User: Which surface of the target, calpastatin from Lachnospiraceae, does this 88-residue minibinder cover?

Target: MEADAMSGLQRFTDAQKMDFDTALAEIRNGRKESHWMWYIFPQLCGLGFSSMSEYYGIKDLKEAEDFLNDPYLGGNLRTISRALLELKTDDPHQVFGSPDDLKLLSCMTLFEAAEGRGGVFTKVIEKYYKGRRDQKTEKMLGRG

Starting binder: GPLTRSEKVEVVPLYMFILQIVTELIEEAEEELRRDPSDEDRRRVEELKRMKRRIQDRFQEMERRGASFEEIMRRLREMLEEVEREGQ

Modelled complex:
């Protein structure tokens, strides 16, 4: 019971308390420069190969929905996603480099699925990826 | 090779704990710099930020080259000792 509680959303909250302000500042300055991708823009479990990708992997659509409904985590994700829309560039490689540019698409595809189309995640996909979703994420969610 | 799921559950929290400690040291040094600006305080802040970056880079490098669980845990314990000494 306690182990399940510690493996829930708290792992994201703890990490974001450390790094969210830095991540937001770097994005507003147009370039990711430090290591925070996994817990600021999380993706589904099974897409990444590293310990960090597995530990911070979102288990399923329900956990993505819970993440968005959390005032801190959902608020932060929307805030930093909006910051991406405010940048002049539309090149995700310029902002994130490789492979984090692919992780951004996976993240936006997941949270668009959780929230529905037309919101900030859809707008990031349209701006940075010409409306193309991450097919691997869609397949894992049963949508492709 | 690759770490098992159980090993990842052990490795990542220790790594993140180390990063939390150095981040708190950076915040303390930044507050001291704001209270009493000096070249020495600026260098301290920058040295701590470099330490955090080195810890992050070393962790990623160990994973890229497939370091064993034992090597990763040993290196993380050494990093923990280093950051704890900086806080004294």

Reply: Binder helix 1 lies across the target's A15, M18, Y39 and S51 to Y55. Helix 2 reaches D19, S51, M52 and the loop around H35. All structures and binding effects here come from prediction, not laboratory measurement.

User: The first trial makes P13→F, M16→F, K52→H and R53→Q in the binder. P13 touches target Y55, M16 touches A15, Y39 and M52, K52 pairs with D19, and R53 hydrogen-bonds to E33's backbone. Does this reduce affinity?

Reply: Yes, predicted affinity falls sharply. No reliable binding arrangement emerges, so there are no new contacts to read. Rigid rings may crowd the interface, but no single substitution can be blamed.

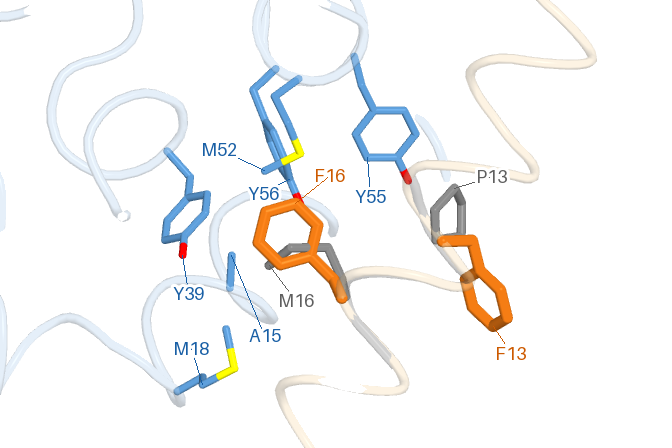
M16→F and P13→F overlaid on the parent pose near target Y39, M52 and Y55, with old side chains gray, new ones orange and target residues blue. Throughout, dashed lines are the polar contacts of just the one model drawn; a bond that most other predictions lack is treated as absent in the text.

User: Binder T23 rests on target M18. If the parent sequence acquires T23→N, which way does binding move?

Reply: Probably nowhere; the prediction stays flat. Asparagine also rests on M18, suggesting either small polar residue serves. The parent sequence stands.

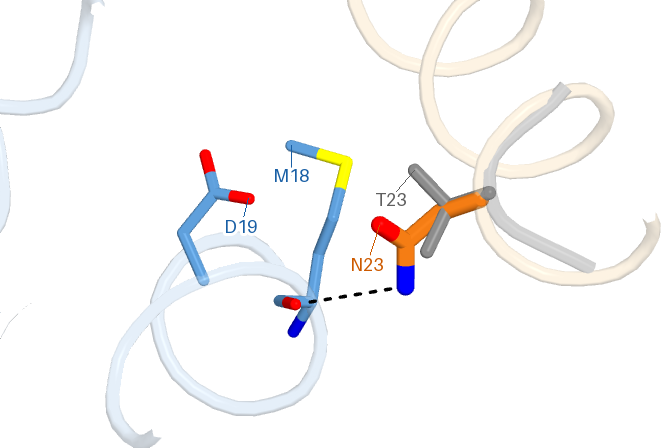
T23→N beside target M18 and D19.

User: Is binding better after P13→R, replacing the proline against target Y55?

Reply: Better, yes, in the prediction, and this becomes the parent sequence. R13 keeps the Y55 contact, binder V9 joins it, and K8 hydrogen-bonds to target F49's backbone. Proline cannot donate a helical hydrogen bond, so removing it may let helix 1 settle.

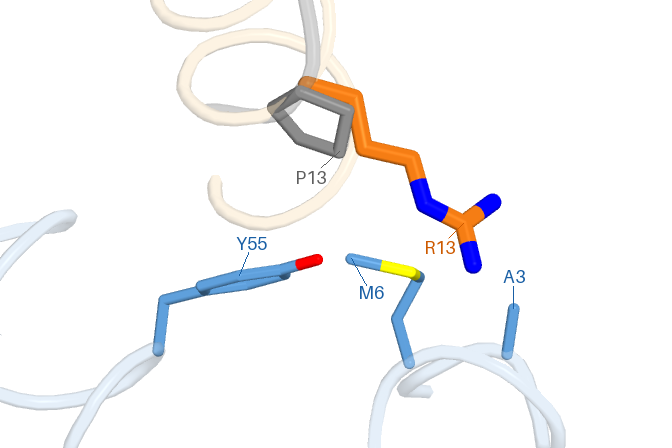
P13→R near target A3, M6 and Y55.

User: Are Y15→L, L19→W, R53→E and Q56→L likely to be harmful? The old residues touch target M52, M18, E33/S34 (faintly) and H35, respectively.

Reply: No, they are predicted neutral and are not kept. W19 adds a hydrogen bond to target D19, E53 meets S34 and L56 reaches W38, but L15 only grazes M52 and binder F59 leaves it. Gains and losses may cancel.

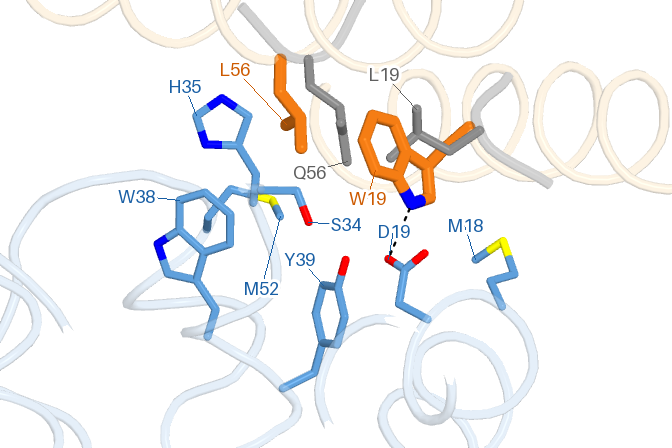
L19→W and Q56→L near target M18, D19, H35 and W38.

User: Would L3→Q, K8→F, R53→K and Q56→H be a step backward? L3 and R53 only brush the target, K8 bonds to its F49 and E54, and Q56 touches H35.

Reply: Yes, modelled binding worsens. F8 lies against S51 and E54 without lysine's polar bonds. H56 hydrogen-bonds to target H35, but binder D57 and Q60 stop doing so, which may be a poor trade.

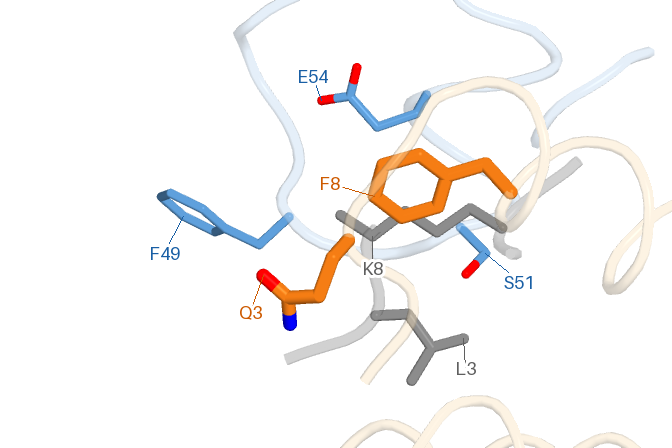
K8→F and L3→Q near target F49, S51 and E54.

User: Do R5→M, K52→R, F59→Y and E63→N reduce affinity? R5 grazes target E54, K52 pairs with D19, F59 touches M52, and E63 hydrogen-bonds to S51's side chain and backbone.

Reply: Yes, computed affinity drops steeply. M5 meets E54, and R52 and Y59 preserve their contacts, but N63 loses S51. The shorter, uncharged side chain is the likeliest cause, though it isn't tested alone.

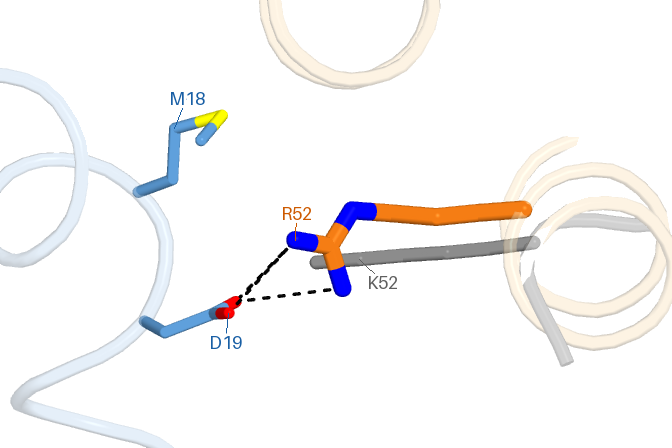
K52→R beside target M18 and D19.

User: Suppose the parent sequence acquires S6→Y, K8→R, R13→E and M16→L. S6 is free, K8 bonds to target F49 and E54, R13 touches Y55, and M16 now sits against A15, Y39 and Y56. Where does binding go?

Reply: Far downward, the prediction says. R8 keeps the salt bridge but loses F49, and E13 hydrogen-bonds to Y55. L16 trades all three partners for Y55, so branched leucine may lack methionine's reach, though the other substitutions could contribute.

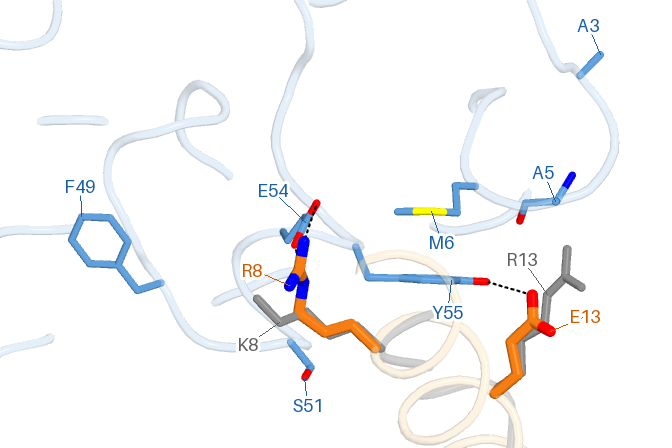
K8→R and R13→E near target F49, E54 and Y55.

User: Is binding better after S6→D, V9→S, R13→Q and T23→S? S6 is free, V9 and R13 touch target Y55, and T23 touches M18.

Reply: Not better; predicted binding is unchanged, as is the parent sequence. S9 nearly loses Y55, while Q13 and S23 hold their contacts. Position 13 apparently can do without a positive charge.

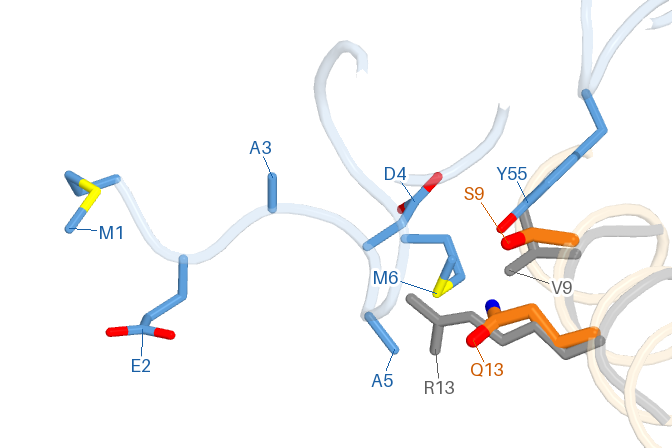
R13→Q and V9→S near target Y55 and residues M1 to M6.

User: Binder R58 has no lasting target contact. Is R58→A likely to be harmful?

Reply: No, it is expected to be neutral and isn't adopted. Alanine also stays clear of the target, which probably explains the indifference.

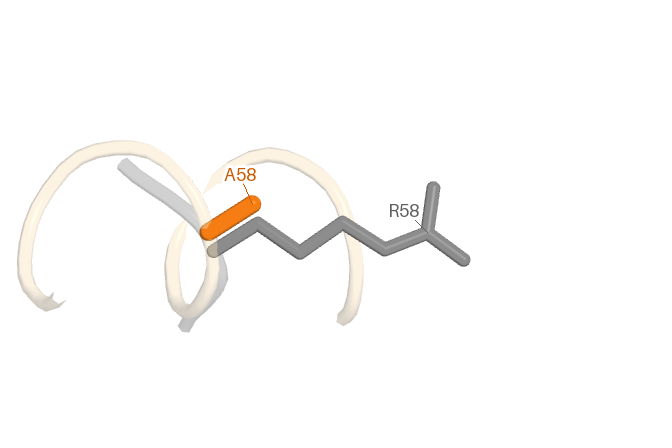
R58→A, with no target residue close enough to draw.

User: Would V9→H, replacing the valine on target Y55, be a step backward?

Reply: No, more like standing still in the prediction, so valine stays. H9 touches Y55 too. Binder K8 loses its salt bridge to E54, perhaps offset by R5 meeting E54 and Q60 meeting W38.

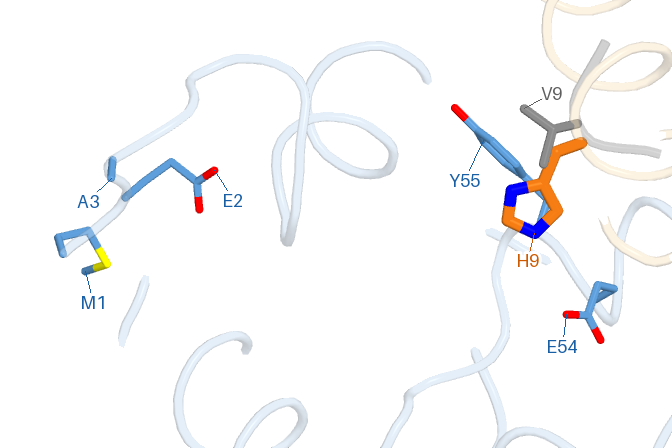
V9→H near target E54 and Y55.

User: Do M16→F, L19→I, Q20→D and E63→L reduce affinity? M16 contacts target A15, Y39 and Y56, L19 touches M18, Q20 grazes it, and E63 bonds to S51.

Reply: Yes, predicted affinity falls greatly, and the binder cannot be placed with confidence. Both M16 and E63 are replaced in earlier large losses, making them suspects, without proof against either.

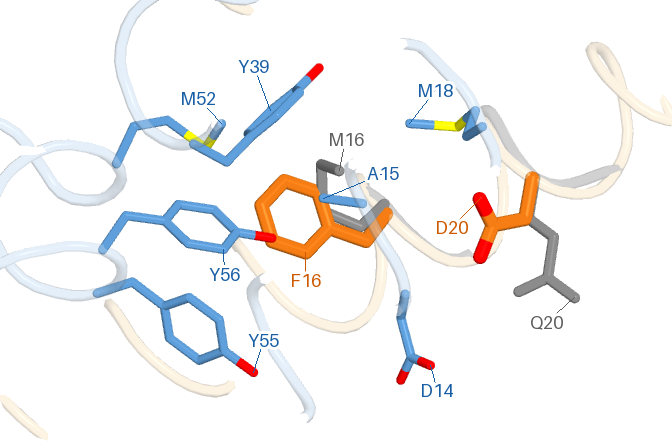
M16→F and Q20→D overlaid on the parent pose near target A15, M18 and Y39.

User: With K8→M, Q20→F, T23→N and Q60→M, which way would binding move? K8 bonds to target F49 and E54, Q20 grazes M18, T23 touches it, and Q60 hydrogen-bonds to H35.

Reply: Upward, as modelled, and all four enter the parent sequence. F20 covers D14, A15 and M18, M60 lies against H35 and W38, and binder K52 gains M18. M8 touches S51 and E54, and N23 stays on M18. Added nonpolar burial plausibly outweighs the lost polar bonds, but the credit belongs to the group.

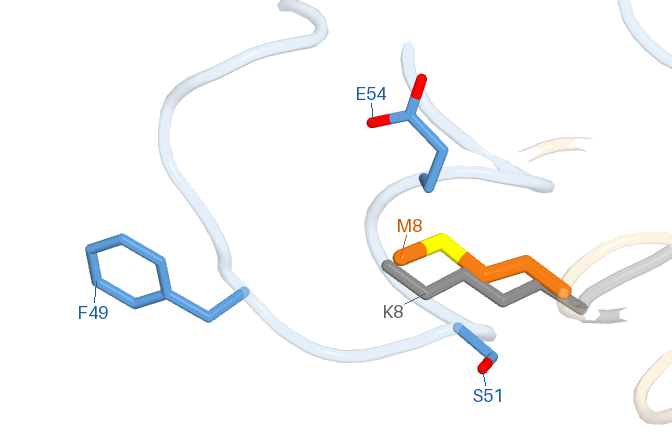
K8→M near target F49, S51 and E54.

User: Is binding better after R5→N, V12→I, Q56→S and M60→L? R5 now pairs with target E54, V12 touches S51, M52 and Y55, Q56 touches H35, and M60 touches H35 and W38.

Reply: No, it's predicted to be worse. I12, S56 and L60 keep their partners, but N5 loses E54. Binder R13 also leaves Y55, and F20 leaves D14 and A15. The missing salt bridge or a nudge from bulkier isoleucine could be responsible.

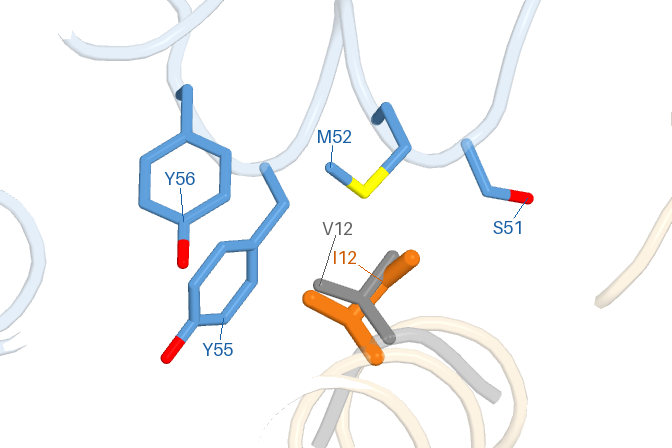
V12→I among target S51, M52, Y55 and Y56.

User: Is V9→H likely to be harmful in this parent sequence, where V9 still touches target Y55?

Reply: Yes, the predicted harm is large. H9 retains Y55, but the binder shifts: R5 loses its salt bridge, M8 moves from E54 toward M52 and Y55, and V12 leaves S51. Since this substitution is neutral in the earlier parent, room for histidine seems to depend on the rest of the interface.

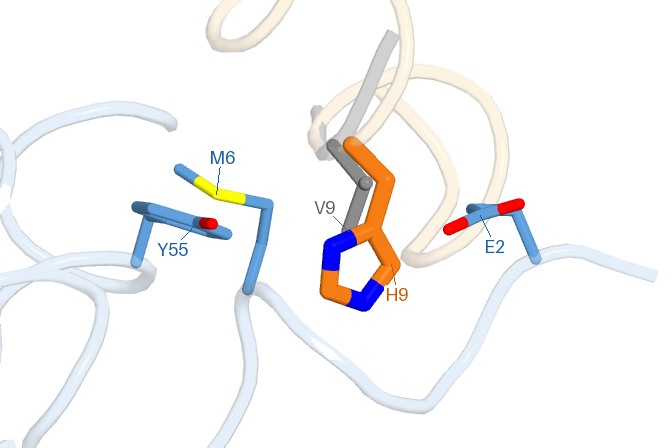
V9→H near target E2, M6 and Y55, with the old binder overlaid on the new pose.

User: Binder L19 rests on target M18. Would L19→H be a step backward?

Reply: Yes, computed binding worsens. H19 keeps M18 and hydrogen-bonds to target D19, but the R5 salt bridge, R13's contact with Y55 and F20's with D14 disappear. Like tryptophan earlier, histidine makes that bond for no net gain; here the losses elsewhere probably dominate.

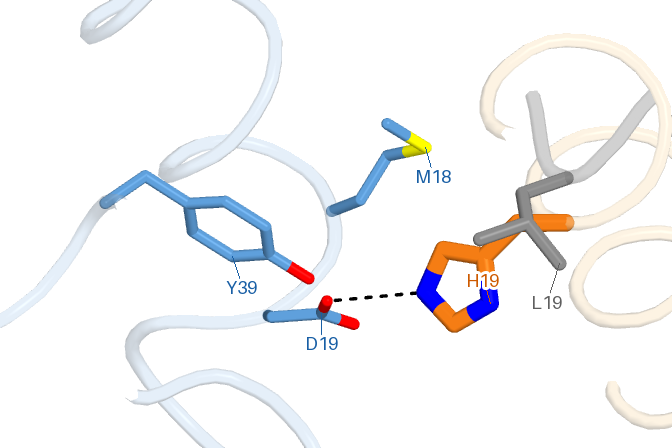
L19→H near target M18, D19 and Y39.

User: Do V9→H, N23→T, E24→A and Q56→M reduce affinity? V9 touches target Y55, N23 touches M18, E24 is free, and Q56 touches H35.

Reply: Yes, predicted affinity decreases. The same partners remain, so contacts don't explain it. H9 is the natural suspect, given its effect alone in this parent sequence.

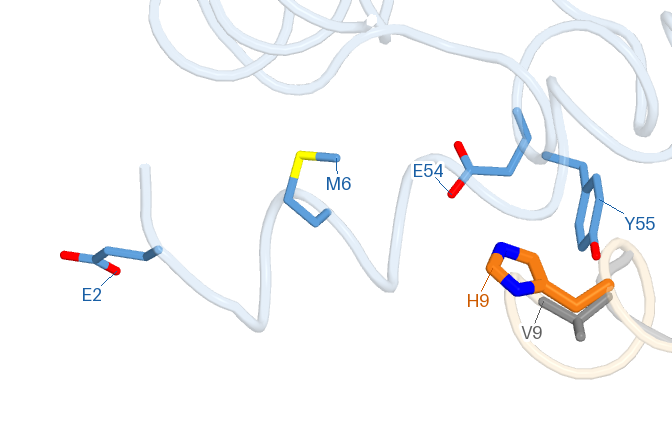
V9→H near target M6, E54 and Y55.

User: Binder R53 hydrogen-bonds to target E33's backbone. With R53→L, where would binding move?

Reply: Probably nowhere; it is modelled as flat, and arginine stays. Leucine rests against S34 instead, so the hydrogen bond looks replaceable.

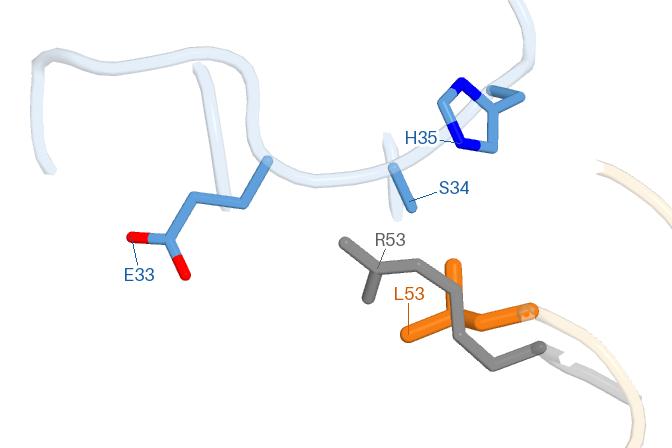
R53→L beside target E33, S34 and H35.

User: Is binding better after S6→A, K52→E, R53→Y and D57→S? S6 is free, K52 touches target M18 and pairs with D19, R53 bonds to E33, and D57 bonds to H35.

Reply: No, the prediction is worse. E52 and S57 lose their contacts, and Y53 only brushes H35. Glutamate would repel target D19 and serine may be too short for H35, though their effects aren't separated.

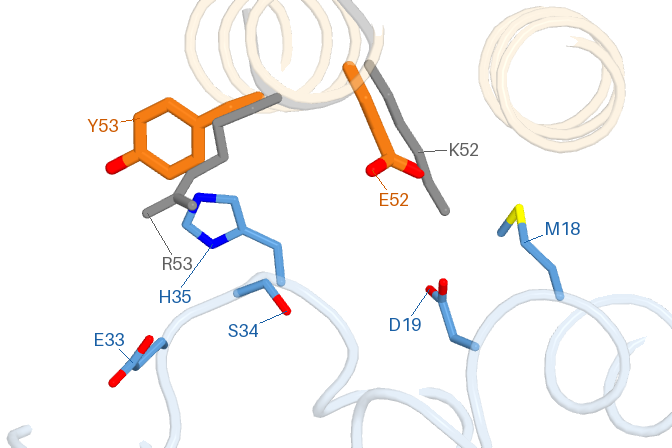
R53→Y and K52→E near target D19, E33 and H35.

User: Which design is best overall?

Reply: The one carrying P13→R, K8→M, Q20→F, T23→N and Q60→M. It is predicted to bind far better than the start, with a confidently modelled interface.

Its sequence: GPLTRSEMVEVVRLYMFILFIVNELIEEAEEELRRDPSDEDRRRVEELKRMKRRIQDRFMEMERRGASFEEIMRRLREMLEEVEREGQ

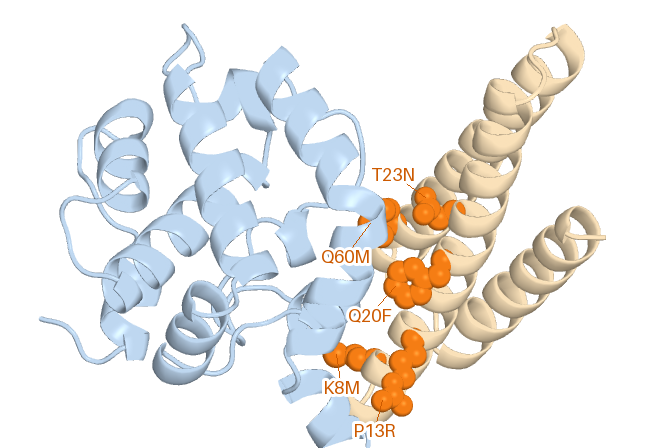
The final complex, with the target pale blue, the binder pale orange and side chains that differ from the start as orange spheres.

User: What does this target want from a binder?

Reply: The predictions favor a largely nonpolar face on helix 1: M8 by target S51 and E54, compact V9 and V12 on Y55, flexible M16 against A15, Y39 and Y56, and L19 and F20 over M18. Binder Y15 and F59 cover M52, and M60 covers H35 and W38. Around these, they favor complementary polar partners: R5 for target E54, K52 for D19, D57 for H35 and E63 for S51. Much of this rests on grouped substitutions.

Binder positions 23, 53 and 58 look tolerant. The predictions argue against proline at 13, histidine at 9 or 19 in the final design and, less certainly, replacing M16 or E63 or reversing the charge at 52.